The target is small ribosomal subunit protein uS15 from Hyperthermus butylicus: MAGKRRKKGRSHSTRPATPTVPKWIQYDPEEIEEIIVDLARKGYGPSMIGIILRDQFGIPLVKPILGKSITEVLEERGIKMVVPEDLFRLIEKAVNLRRHLEEHPKDTHAKKGLLDLESKIRRLAEYYKRVGKLPRDWKYDPQQAKLLVAGGLYREEKPAS

The starting design is a 74-residue, three-helix minibinder: GPEEHERAIDDGIMLFIELLDVMKEKGIDDEASLEQAPDLMARQRHEEDPEEQRRLYREIRRLLERLIAEGRRQ

The predicted pose of the binder on its target:
């Protein structure tokens, strides 16, 4: 009896299931959402959460599986970013660079880098204010930036009930 | 690796800011242009295949260079 070789398909009835089953098929949608929430509570932004899901959990893309993005999952759980992730990353770098300059005040390369970085922060904030992702009166202030970063990327809201 | 991926994200952010500056300088603020650039940048940031990520970066850079060239006015 000559066996026919099948192309990759959705049916797995003819294959050993356990050693070859894709990892992400082991998780139902609610389990994936809990992993996302757990990673966010550890401080990972949506971009890094996506990478961790692929690399460590074998989950290639969240939106086709859940019908919603990582950010949407977090928002449903009351976990919201204080500013867009990209902007937070730049502000975090600026805070770290200012701390470096306190210890190394004559590092002229770092000084120039900080000025360039703060210019980019203001440009990106201008864009987000225009598209409605930041309050129109939002301003970059280095002292407030330290507090913002110390509080982390997310704020968690309690449900009303 | 995570370190290489984070650098690619940072490079994408910097390219996006440069594109925004050029669009503002050229007076390009229509809805389609504002949506197309962020979408390409998001794809570039999340792409795990290094060759495809590099291809997306080059595509974004070509868009930027076209916008610069088209706006050469007095």

The site is mostly helical. The target offers nonpolar and aromatic side chains, including L90, L124, Y127 and Y128, alongside the basic R89, K93, K120, R123 and R130, the acidic E85, D86 and E126, and a loop carrying L61 and V62. All structures here are predicted, and each verdict on binding is computed from them rather than measured. Changes always refer to the binder.

## Mutant 1: H5W, I17E, R45W

The combination of H5W, I17E and R45W is computed to be unfavorable relative to the start. It puts bulky tryptophans on helices 1 and 2 and a charge in place of a nonpolar helix 1 residue. Neither design can be placed reliably on the target, so contacts cannot explain the result.

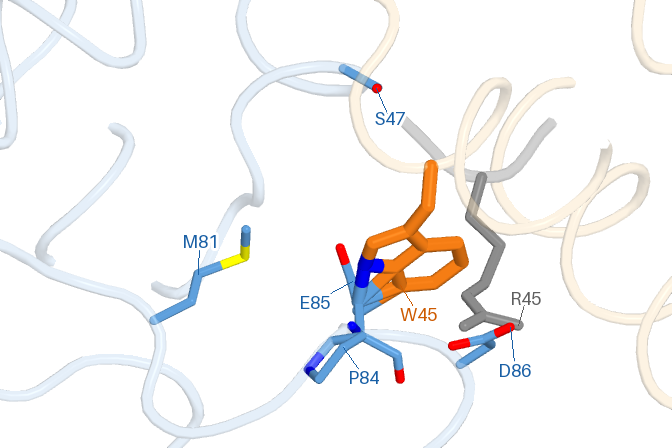
R45W near target S47, E85 and D86, with the old binder overlaid on the new pose, the old side chain gray, the new one orange and target residues blue. Only one of the repeated predictions is pictured each time, with dashes for its possible hydrogen bonds; the discussion ignores those that don't recur across predictions.

## Mutant 2: F16Y, I17Q, P38L

The calculation disfavors F16Y, I17Q and P38L against the start. Two neighbors on helix 1 become more polar, and helix 2 loses a proline. The binding mode remains uncertain, and no single change can be blamed.

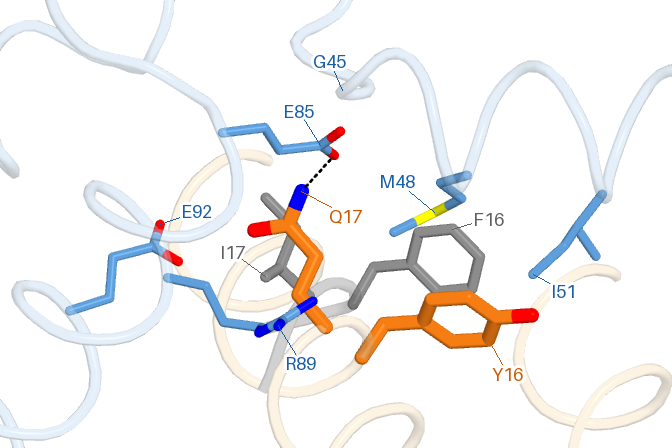
I17Q and F16Y, with target residues including I51, E85 and R89.

## Mutant 3: D10Q, I17D, K24H

D10Q, I17D and K24H, all on helix 1, are together computed to be unfavorable. Again there is no dependable pose to interpret. Like the preceding mutants, this one makes binder position 17 polar, which hints that its hydrocarbon side chain is useful, although other changes always accompany the substitution.

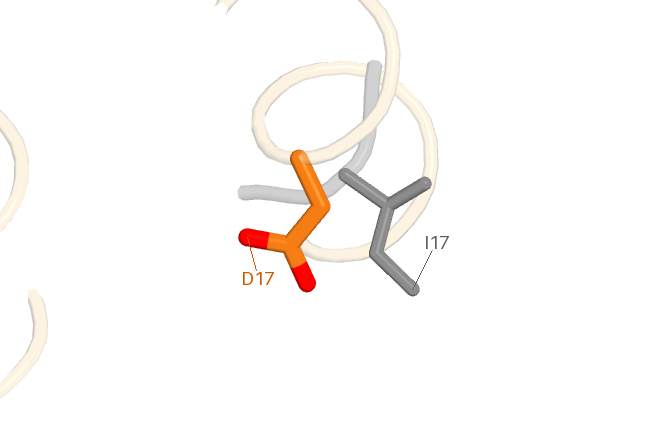
I17D, with no target residue close enough to draw.

## Mutant 4: I9P, I60A

Pairing I9P with I60A is disfavored by the calculation, so the start remains the best design so far. Proline lacks a backbone hydrogen-bond donor and may distort helix 1, while alanine removes bulk from helix 3. Without a trustworthy pose, the cause stays open.

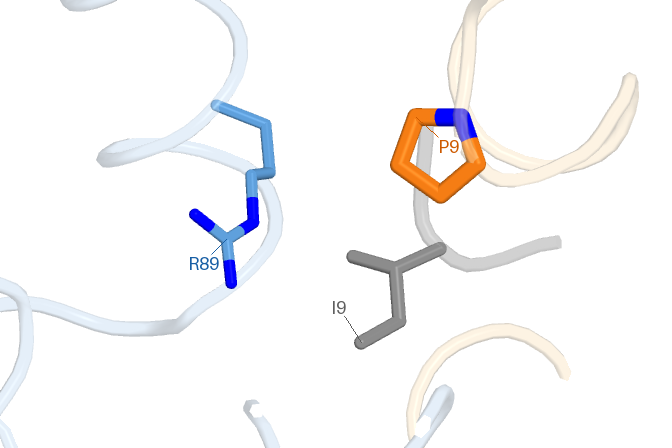
I9P beside target R89.

## Mutant 5: L20V, A69E

L20V with A69E is computed to be roughly neutral, and neither is kept. One shortens a nonpolar side chain on helix 1, and the other adds an acid to helix 3. The binder's placement is still unresolved.

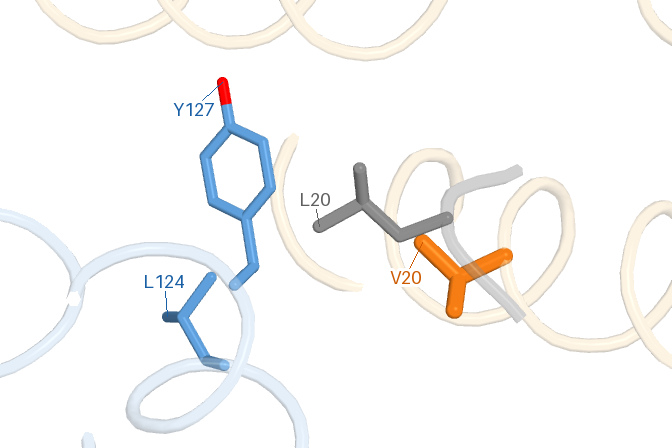
L20V with target L124 and Y127.

## Mutant 6: M14D, E65K

M14D and E65K are strongly favored by the calculation, and this mutant becomes the best design so far. A well-defined pose appears, in which D14 on binder helix 1 forms a salt bridge with target K120. Binder K65, on helix 3, makes no lasting contact.

An acid can complement this basic part of the target as methionine cannot. That makes M14D the likelier contributor, but the two changes are not tested separately.

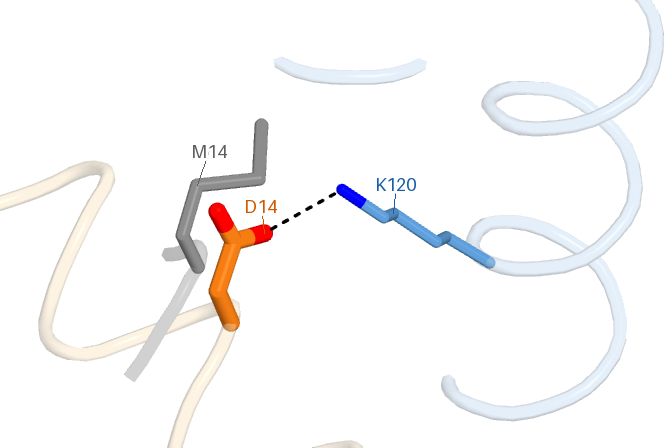
M14D beside target K120.

## Mutant 7: D11E, P38N, Q44H

Adding D11E, P38N and Q44H is computed to be favorable, and all three carry forward. On binder helix 2, P38 only grazes target Y127, whereas N38 hydrogen-bonds to target Y128. An amide suits a tyrosine partner, and removing proline may also relax the helix.

Binder positions 11 and 44 have no stable target partner before or after. Elsewhere, binder H46 gains a hydrogen bond to target E85, while binder R45 stops packing against target D86.

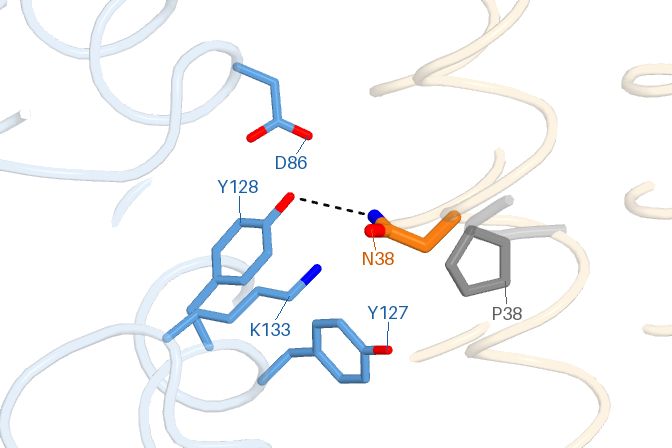
P38N with target D86, Y127, Y128 and K133.

## Mutant 8: M41Q, R43Q, I60A

The calculation slightly favors M41Q, R43Q and I60A, which join the best design so far. None of these positions, on helices 2 and 3, consistently touches the target in either form. However, binder R45 again rests against target D86, and binder E48 gains a hydrogen bond to the backbone of target K63. The small benefit may therefore be indirect, through a shift in how the binder sits.

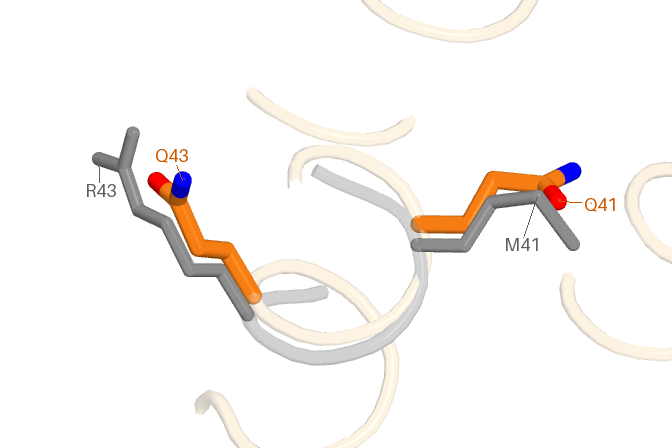
M41Q and R43Q, with no target residue near enough to show.

## Mutant 9: D10Y, D49M

D10Y with D49M is computed to be strongly unfavorable. Before the change, D10 on binder helix 1 forms salt bridges with target R89 and K93, while binder loop residue D49 merely brushes target L61. Afterward, no reliable pose remains. Tyrosine cannot supply the charge those basic residues pair with, so D10Y is the more plausible cause, though it is not isolated.

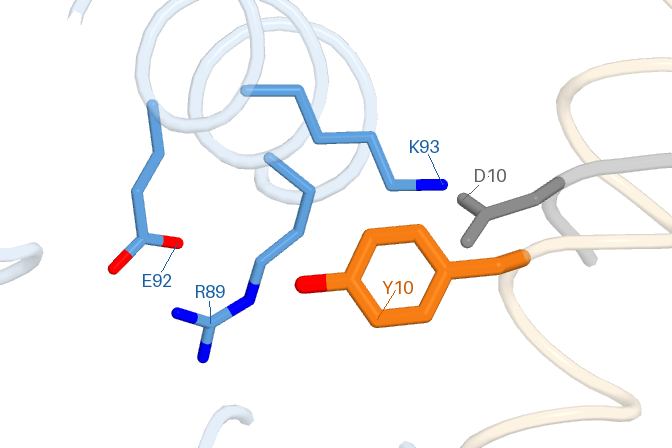
D10Y with target R89, E92 and K93.

## Mutant 10: K24N, N38W, E48M

K24N, N38W and E48M are disfavored by the calculation. On binder helix 1, K24 has a salt bridge to target E126, but the shorter, neutral N24 only skims target R123. Binder W38 keeps a hydrogen bond to target Y128 and packs against it and K133.

In the binder's loop, M48 lies against target G50, P60, L61 and V62 and makes a backbone hydrogen bond to R54, but loses glutamate's hydrogen bonds to the target backbone at V62 and K63. Binder helix 1 also sheds contacts with target R89. The added packing apparently fails to repay these losses.

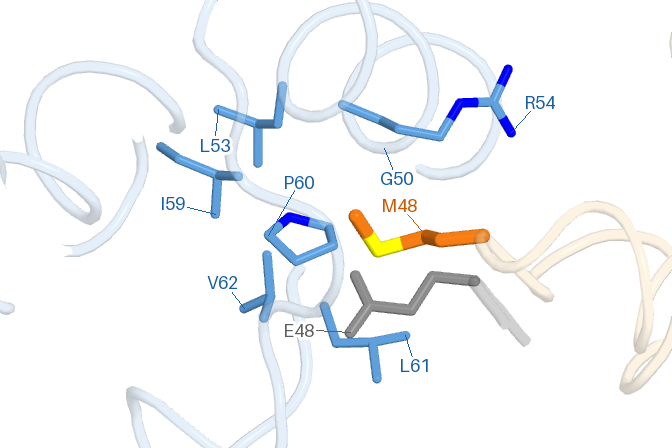
E48M with target residues including R54, P60, L61 and V62.

## Mutant 11: I9E, I13K, F16E

The calculation heavily disfavors I9E, I13K and F16E. In the best design so far, these positions form a nonpolar stripe on binder helix 1: I9 meets target R89, I13 meets target D86 and L90, and F16 meets target L124 and Y127. With all three charged, the binder has no dependable placement. Burying charges means stripping away their water, a cost this surface probably cannot offset.

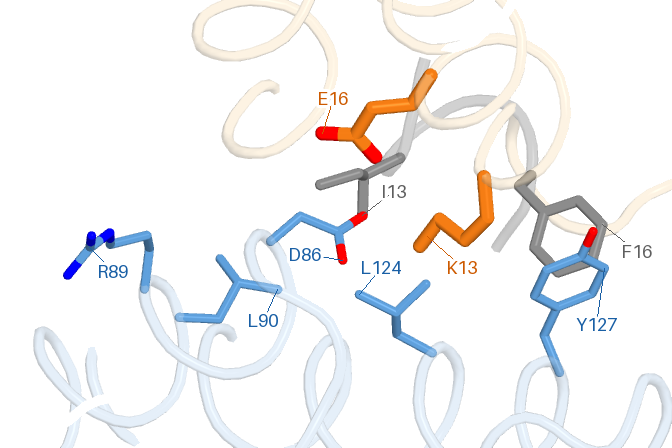
I13K and F16E with target D86, R89, L90, L124 and Y127.

## Mutant 12: M23Y, Q43R, G71A

M23Y, Q43R and G71A make little computed difference and are not retained. These positions, one on each helix, lack persistent target contacts before and after. Binder D49 and E51 gain salt bridges to target R5, while binder I17, L20 and K24 lose contacts with target R123, L124 and E126, respectively. The gains and losses may cancel.

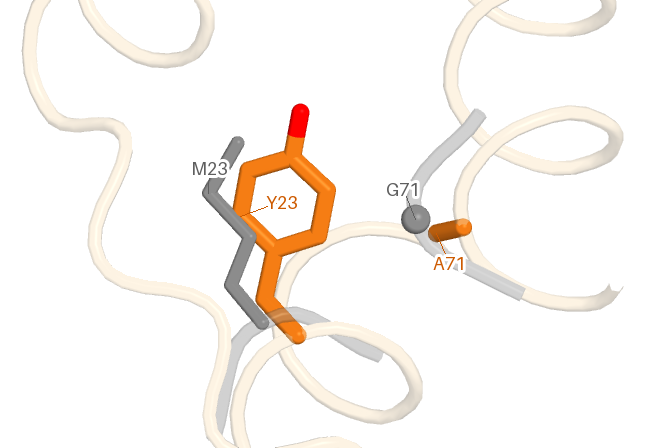
M23Y and G71A, with no target residue within drawing range.

## Mutant 13: I13K, E31W, E35I

Together, I13K, E31W and E35I are computed to be unfavorable. Binder K13 forms a salt bridge with target D86 and reaches L124, but gives up isoleucine's contact with L90. On binder helix 2, W31 trades a salt bridge to target R130 for packing against Y127, R130 and V131. Binder I35 also meets target V131, whereas the old glutamate hardly reaches Y127.

Binder E6 and I9 let go of target R89, and the losses seem to outweigh the new contacts. A pose survives here, so lysine at 13 does not inevitably cause the disruption seen in mutant 11.

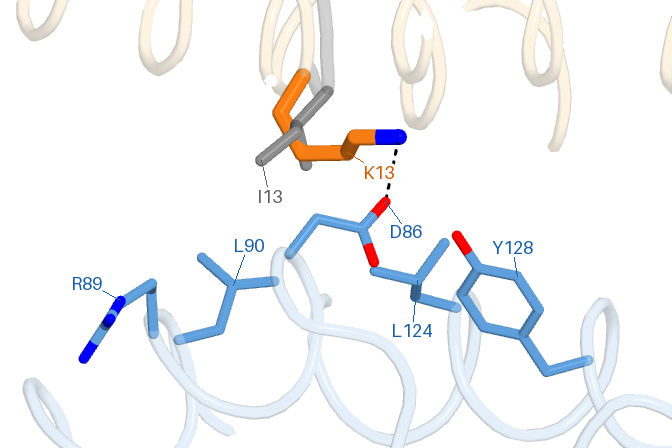
I13K with target D86, R89, L90, L124 and Y128.

## Mutant 14: P2S, L20V, G71A

P2S, L20V and G71A are neither favored nor disfavored by the calculation, and are left out. At the start of binder helix 1, serine loses proline's contact with target I51. Binder V20 still touches target Y127 but no longer reaches L124, and binder position 71 stays without a steady partner. Other contacts shift both ways: a new salt bridge from binder E48 to target R54 may help offset the one lost between binder K24 and target E126.

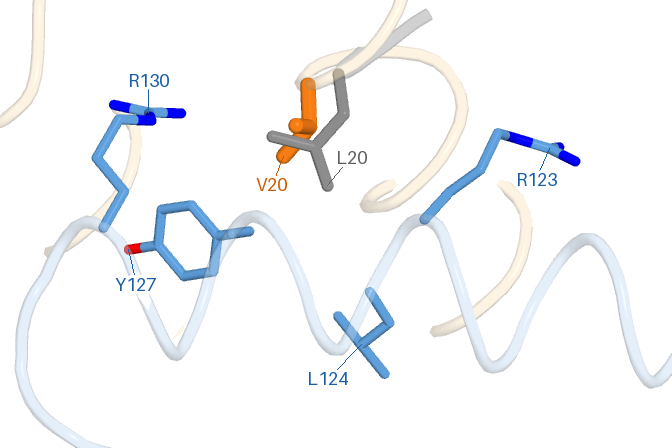
L20V with target R123, L124, Y127 and R130.

## What the target wants from a binder

Mutant 8 is the best overall and is computed to be far more favorable than the start. It carries D11E, M14D, P38N, M41Q, R43Q, Q44H, I60A and E65K.

Its sequence is: GPEEHERAIDEGIDLFIELLDVMKEKGIDDEASLEQANDLQAQHRHEEDPEEQRRLYREARRLLKRLIAEGRRQ

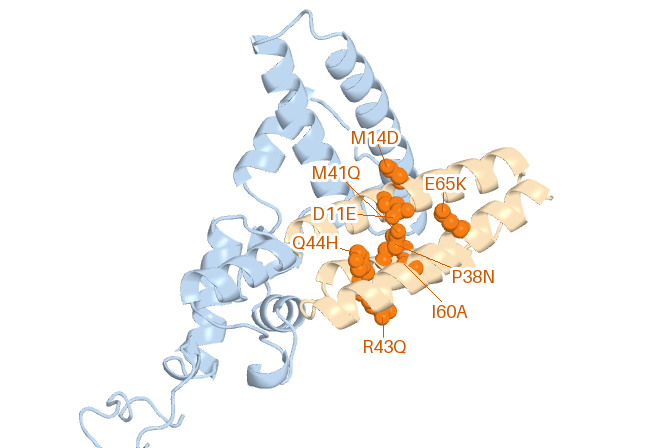
The final complex, with the target pale blue, the binder pale orange and side chains that differ from the start as orange spheres.

The predictions favor a nonpolar stripe bordered by matched charges. On binder helix 1, I9, I13, F16, I17 and L20 cover target L90, L124, Y127 and neighboring charged side chains. Acids at binder positions 6, 10, 14, 21 and 31 pair with target R89, K93, K120, R123 and R130, with the strongest support for 10 and 14. Basic residues at binder positions 24 and 45 meet target E126 and the E85/D86 pair. Hydrogen-bonding side chains complete the modelled interface: binder N38 reaches target Y128, binder H46 reaches target E85, and binder E48 holds the target backbone at V62 and K63.

The calculation disfavors mutants that put several charges into the stripe, make position 17 polar, place proline at 9, or exchange paired charges for bulky packing groups. Because every mutant combines changes, these preferences for individual positions remain inferences.